Biochemist: Beta strands expose greasy side chains right beside polar groups, and a binder must displace water from one while satisfying the other. Here the strands belong to a cadherin-like beta sandwich domain-containing protein from the Telluria group, and the binder is a 69-residue minibinder.

The target sequence is MTIVNTHYFNVPVRVFELTTPTYKAYYDYPVVNSTYPKSVIVYELTEAPAGVTFGSVEVTPAGAPFVSSIAAGGRLIILADTDSQSTTEKTYQVAITLTTPTGSVRIDPQIINSPIRR

The binder starts as SDSDNDDLKELLKRLKKRYKRRLLAEIEAAKRKGDPGAVDRLRKYLKDIVKAFDNLYNALVELEEEEED

Computed backbone of the complex, before any changes:
């Protein structure tokens, strides 16, 4: 086990159609809890029906210290978390919209930036 | 100096390399299956990934320049 000042989180996301047009997303880590100064969080769409991709991402509340990109035709969302020096716990919503053949579907994983424990 | 930003930039470089390698392996598998549509699509994804990691890296460089004393 290696401890570093920055950290990489990979969050596999699997999407299934339950009943048309309803989709459900499963996350190995629905909440990313970071105690690192800065991090990269990658949401990776590892399983999805045909035509389902990541369409957009917005981290809230407004002004959240993340830089984001969608890549690989909507198979990846890459977030660089630049807020690493907080003395208080901060919770962010990662508002992801999936593009599907029947429209847009919102999913909301979370990132928590926690102070380093004493 | 801000060693945390240097570490984050290095992490982005390592991840770029990792995701490029994964996509290159997918491209080779698609070639072996004789699926040129998949090869074309995956090559576009590879360019897209490179651009995404480069843009994030450059954004961090710009943030670092704004923080200088």
């Amino acid at each position: 086990m290696t401890i570093v000042n920055t950290h990489y989180f990979n969050v596999p996301v699997r999407v299934f159609e339950l009943t048309t047009p309803t989709y459900k997303a499963y996350y190995d880590y629905p909440v990313v809890n970071s105690t690192y100064p800065k991090s990269v969080i990658v949401y990776e769409l590892t399983e999805a029906p045909a035509g389902v991709t990541f369409g957009s991402v917005e981290v809230t509340p407004a002004g959240a210290p993340f830089v984001s990109s969608i890549a690989a035709g909507g198979r990846l969302i890459i977030l660089a978390d630049t807020d690493s020096q907080s003395t208080t716990e901060k919770t962010y919503q990662v508002a992801i919209t999936l593009t599907t053949p029947t429209g847009s579907v919102r999913i909301d994983p979370q990132i928590i930036n926690s102070p380093i424990r004493r | 100096s801000d060693s945390d930003n240097d570490d984050l930039k290095e992490l982005l470089k390592r991840l770029k390399k990792r995701y490029k390698r994964r996509l290159l392996a997918e491209i080779e598998a698609a070639k072996r299956k004789g699926d040129p549509g998949a090869v074309d699509r995956l090559r576009k994804y590879l360019k897209d990934i490179v651009k995404a990691f480069d843009n994030l890296y450059n954004a961090l460089v710009e943030l670092e320049e704004e923080e200088e004393d």

Structural biologist: It lays two helices against those strands. All the structures and effects we discuss are computed predictions, plausible but unverified by measurement.

Biochemist: What does Asp7Trp/Leu23Lys do to the binder?

Structural biologist: Predicted affinity is about the same. Asp7 rests on the target's Thr6, whereas tryptophan only grazes its Lys38. Leu23 brushes the target's Arg75, and lysine finds no steady partner. Neither position seems to contribute much at this stage, and the parent sequence stays.

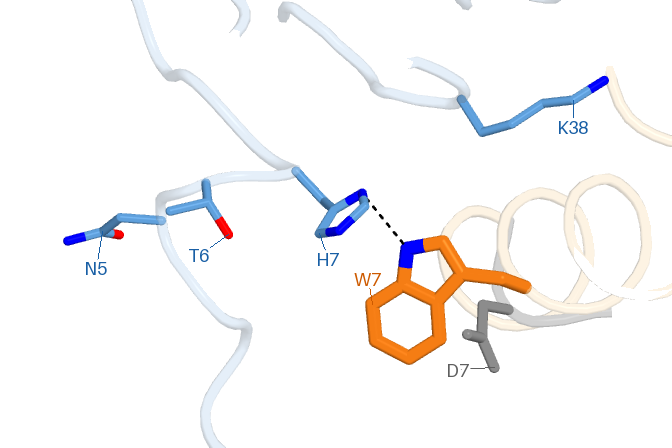
Asp7Trp near target Asn5, Thr6, His7 and Lys38, with the old side chain gray, the new one orange and target residues blue. These views use one predicted model apiece and draw its polar contacts as dashes; the text counts only contacts that most of the models share.

Biochemist: And Leu12Ile/Leu15Glu?

Structural biologist: The modelled interaction gets far weaker, and no reliable bound arrangement emerges. Both leucines cover the target's Val40, and Leu15 also meets its Tyr8. Burying a carboxylate there is probably costly, though the two mutations cannot be separated.

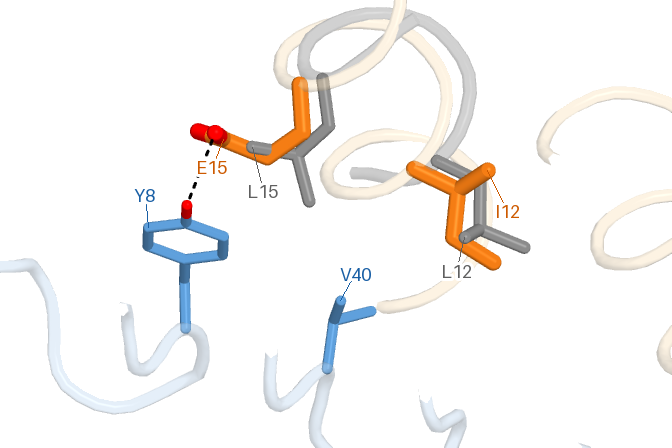
Leu12Ile/Leu15Glu with target Tyr8 and Val40.

Biochemist: What about Leu60Val, in the second helix?

Structural biologist: Predicted affinity is higher, and this becomes the parent sequence. Leucine just skims the target's Thr82, and valine has no lasting contact. The binder's Arg18 and Tyr19 pick up target Tyr8 and Val42 respectively, but that also happens with Asp7Trp/Leu23Lys, so the contacts leave the gain unexplained.

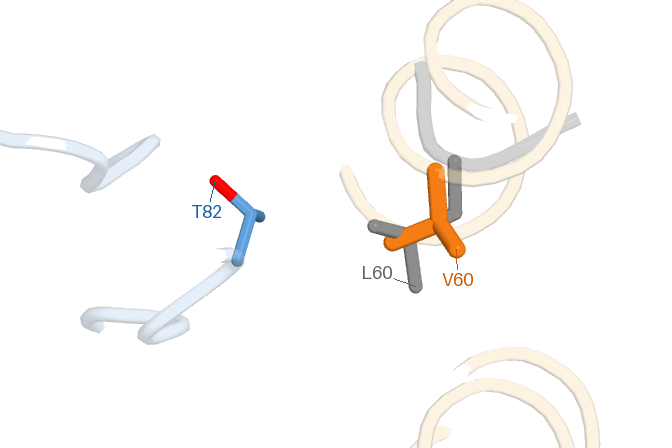
Leu60Val with target Thr82.

Biochemist: How does Tyr45Arg fare?

Structural biologist: It weakens the modelled interaction. The ring lies against the target's Ala72, Gly73 and Arg75. Arginine keeps only Ala72 and brings positive charge close to Arg75, whose salt bridge with the binder's Glu26 disappears. Repulsion and lost packing probably both matter.

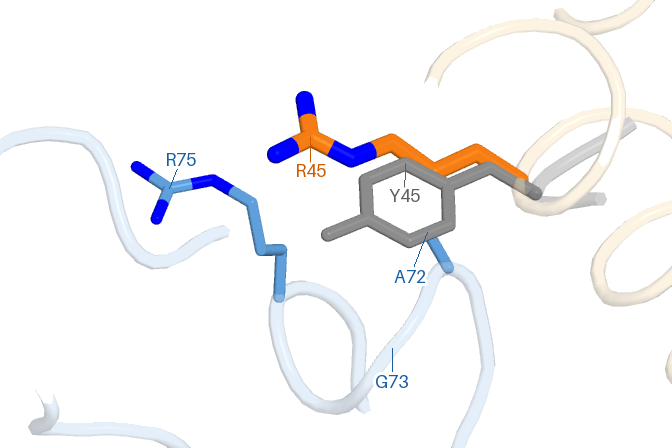
Tyr45Arg with target Ala72, Gly73 and Arg75.

Biochemist: Suppose the mutation is Leu15Val.

Structural biologist: Predicted affinity is lower. Valine still touches the target's Tyr8 and Val40, but being shorter, it may fill the space less snugly. The binder's Asn5 also loses a hydrogen bond to target Lys38.

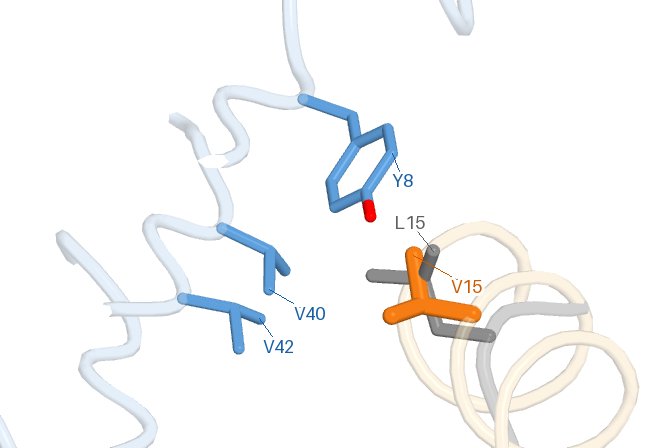
Leu15Val with target Tyr8, Val40 and Val42.

Biochemist: What happens with Leu8Lys?

Structural biologist: The modelled interaction becomes much weaker. Leu8 leans on the target's Lys38. Lysine keeps that contact and adds a hydrogen bond to the backbone of target Asp81, which apparently cannot repay the cost of tucking a charge beside another lysine.

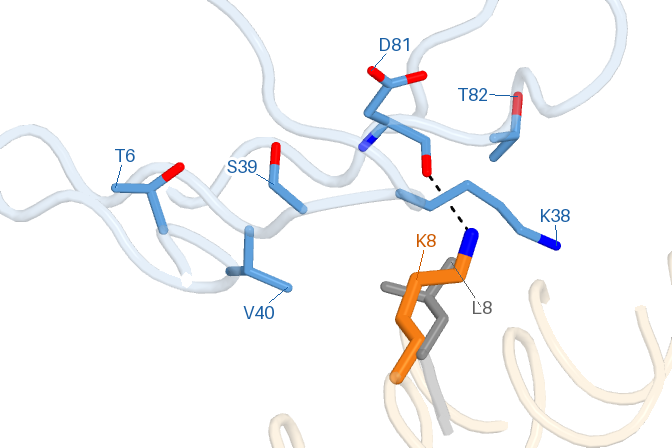
Leu8Lys with target Thr6, Lys38, Ser39, Val40, Asp81 and Thr82.

Biochemist: And the pair Asp4Glu/Ile49Val?

Structural biologist: The modelled interaction gets stronger, and both mutations join Val60 in the parent sequence. Glutamate retains the target's Pro37 and Lys38 and also reaches its Asn5. Valine keeps target Ala72 but gives up Leu76. Meanwhile, the binder's Asp7 gains packing on target Ile3 and Asn5 and a hydrogen bond to the Val4 backbone. A better grip on the target's N-terminal segment may explain the gain, but neither mutation can be credited alone.

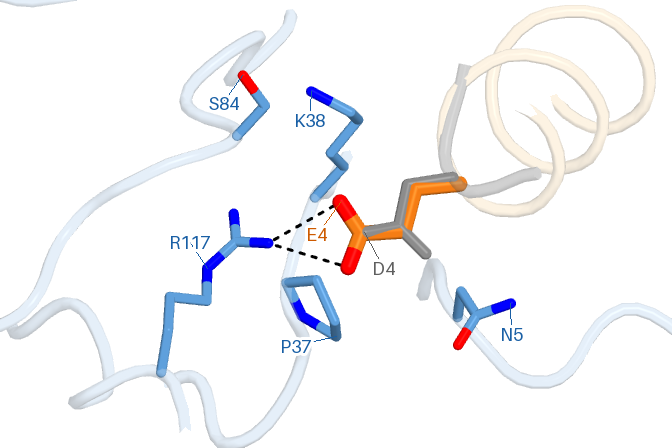
Asp4Glu with target Asn5, Pro37, Lys38, Ser84 and Arg117.

Biochemist: What does Arg18Met change?

Structural biologist: Very little in predicted affinity, so Arg18 stays. Either side chain lies against the target's Tyr8, suggesting that the contact relies on the nonpolar stem more than on charge.

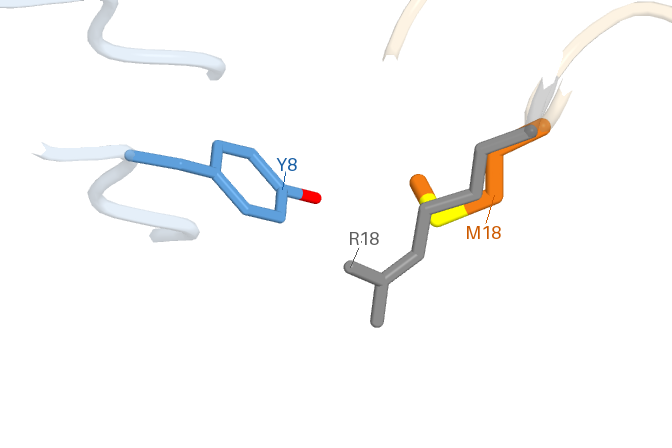
Arg18Met with target Tyr8.

Biochemist: How about Asp7Phe/Leu56Val?

Structural biologist: Predicted affinity falls. Asp7 now hydrogen-bonds to the target's Val4, Asn5 and Thr6, while phenylalanine merely rests on its His7. The binder's Glu10 and Arg14 also lose their respective holds on target Ile3 and Met1. Leu56 spans the target's Val67, Ser68, Ser69 and Ile78, of which valine reaches only Val67. Either mutation could be responsible.

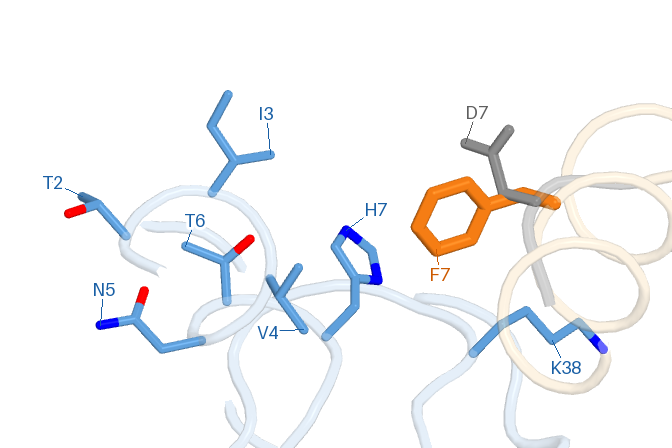
Asp7Phe with target Thr2, Ile3, Val4, Asn5, Thr6, His7 and Lys38.

Biochemist: What is the effect of Leu63Gln?

Structural biologist: The modelled interaction is essentially unchanged, and the parent sequence keeps leucine. Glutamine preserves the packing on target Thr82 and adds a hydrogen bond to it, which may simply replace one made with water.

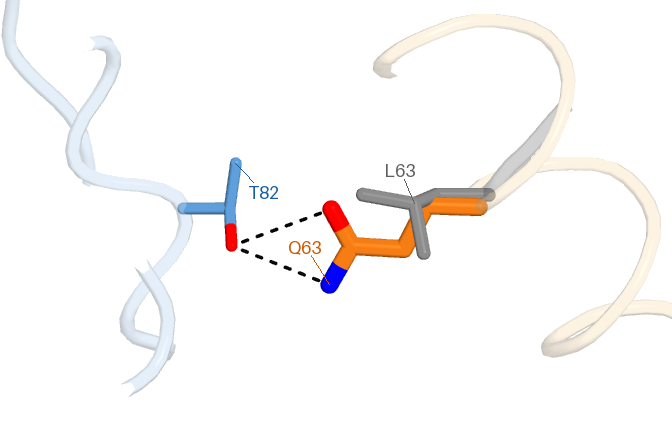
Leu63Gln with target Thr82.

Biochemist: And Ala59Lys?

Structural biologist: Predicted affinity holds about level, so alanine remains. Both residues touch the target's Val67, and lysine's charged tip presumably stays in solvent.

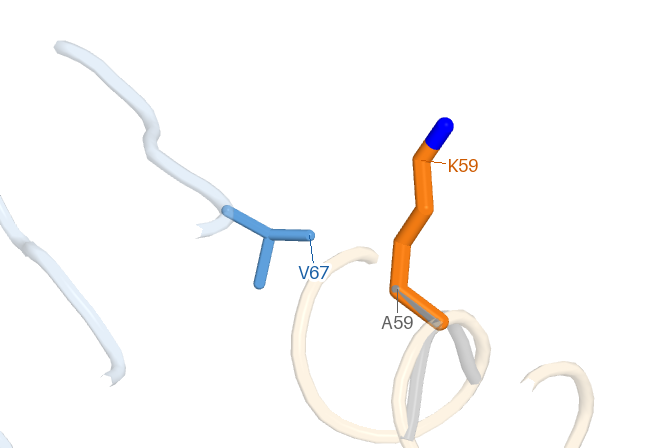
Ala59Lys with target Val67.

Biochemist: Where does Val49His leave things?

Structural biologist: With a weaker modelled interaction. Histidine touches the target's Ala72 as valine does, but the binder's Asp7, Glu10 and Arg14 lose contacts with the target's N-terminal segment. The larger, more polar ring may shift how the helices sit.

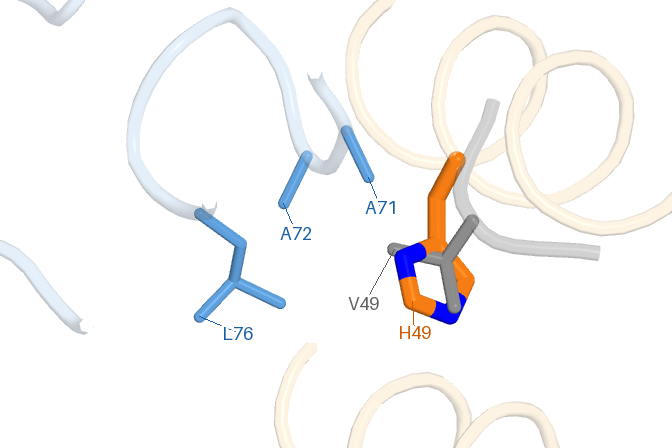
Val49His with target Ala71, Ala72 and Leu76.

Biochemist: What comes of Leu56Phe?

Structural biologist: Lower predicted affinity. Phenylalanine keeps leucine's partners and adds the target's Ala80, while the binder's Ala59 loses target Val67. The ring may prop the helix away from the strand, so touching more residues need not mean a better fit.

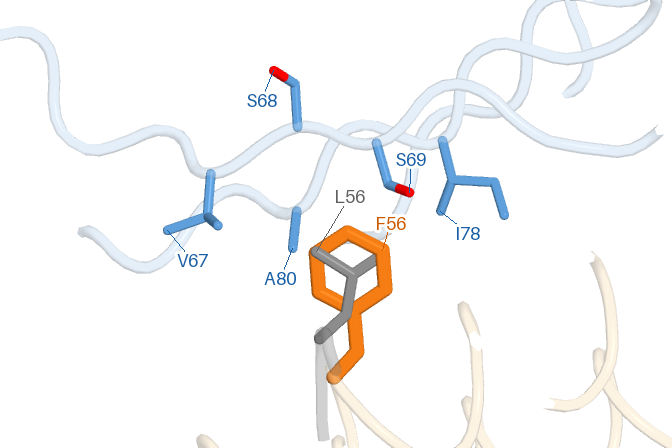
Leu56Phe with target Val67, Ser68, Ser69, Ile78 and Ala80.

Biochemist: What if we consider Glu4Gln?

Structural biologist: The modelled interaction stays much as it is, and Glu4 is retained. Glutamine meets the same target residues, Asn5, Pro37 and Lys38, so the negative charge looks dispensable despite the neighboring lysine.

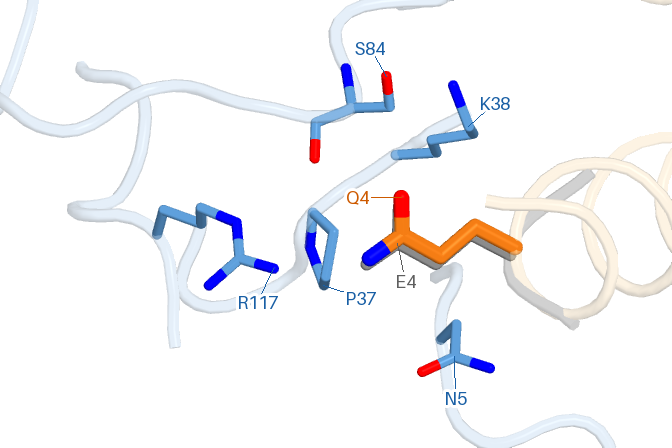
Glu4Gln with target Asn5, Pro37, Lys38, Ser84 and Arg117.

Biochemist: How does the Asp7Phe/Tyr19Trp variant compare?

Structural biologist: Its predicted affinity is lower. Phenylalanine again trades the aspartate's hydrogen bonds for contact with target His7. Tryptophan keeps the target's Val42 and Leu76 and adds Glu44, but forfeits the tyrosine's hydrogen bonds to target Tyr8 and Asn10. Both mutations remove polar contacts, and their effects cannot be told apart. Asp7Trp/Leu23Lys may escape a similar penalty because Asp7 has no such network in the starting design.

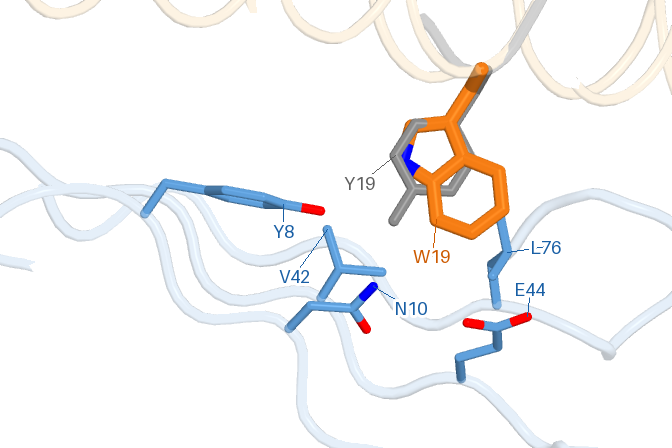
Tyr19Trp with target Tyr8, Asn10, Val42, Glu44 and Leu76.

Biochemist: And Asp48Leu?

Structural biologist: The modelled interaction gets far weaker. Asp48 sits against the target's Ala71 and hydrogen-bonds to the backbone of its Ala72 and Gly73. Leucine cannot make those bonds and hardly reaches the two alanines, and the binder's Tyr45 slips off Ala72 and Gly73 too. The carboxylate probably anchors this loop.

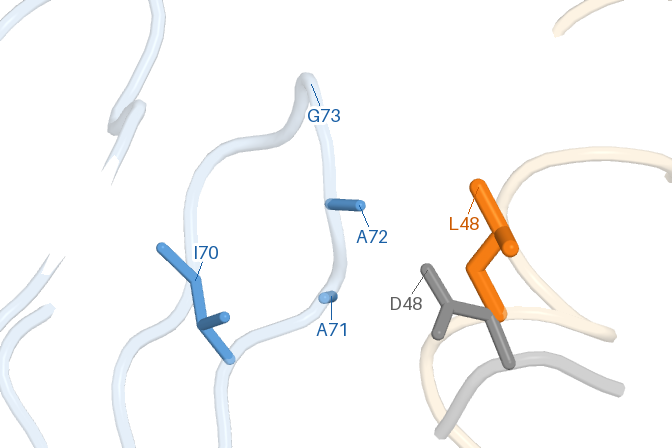
Asp48Leu with target Ile70, Ala71, Ala72 and Gly73.

Biochemist: Which design comes out best overall?

Structural biologist: The one carrying Asp4Glu/Ile49Val/Leu60Val. Its predicted affinity is far higher than the starting design's, and its interface is modelled with confidence.

Its sequence is SDSENDDLKELLKRLKKRYKRRLLAEIEAAKRKGDPGAVDRLRKYLKDVVKAFDNLYNAVVELEEEEED

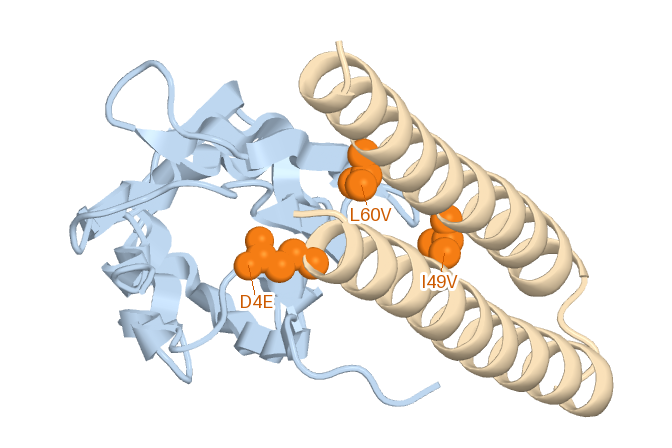
The final complex, with the target pale blue, the binder pale orange and side chains that differ from the start as orange spheres.

Biochemist: So what does this target want from a binder?

Structural biologist: The predictions favor a closely fitted aliphatic center, with binder leucines at position 8 against target Lys38, at 15 on Tyr8 and Val40, and at 56 across Val67 to Ser69 and Ile78. Valine suits binder position 49, and tyrosine at 45 covers the target's loop beside Arg75.

Around that center, they favor polar groups with defined partners, above all the binder's Asp48 on the backbone of target Ala72 and Gly73. Less certainly, they support keeping the binder's Asp7 on the target's N-terminal segment and Tyr19 on target Tyr8 and Asn10. Binder positions 18, 59 and 63 appear more forgiving, and position 4 accepts glutamate or glutamine.

They argue against charge among the central leucines, positive charge near the target's Arg75, a shorter side chain at binder position 15, rings at 49 or 56, and trading a backbone hydrogen bond for hydrophobic bulk.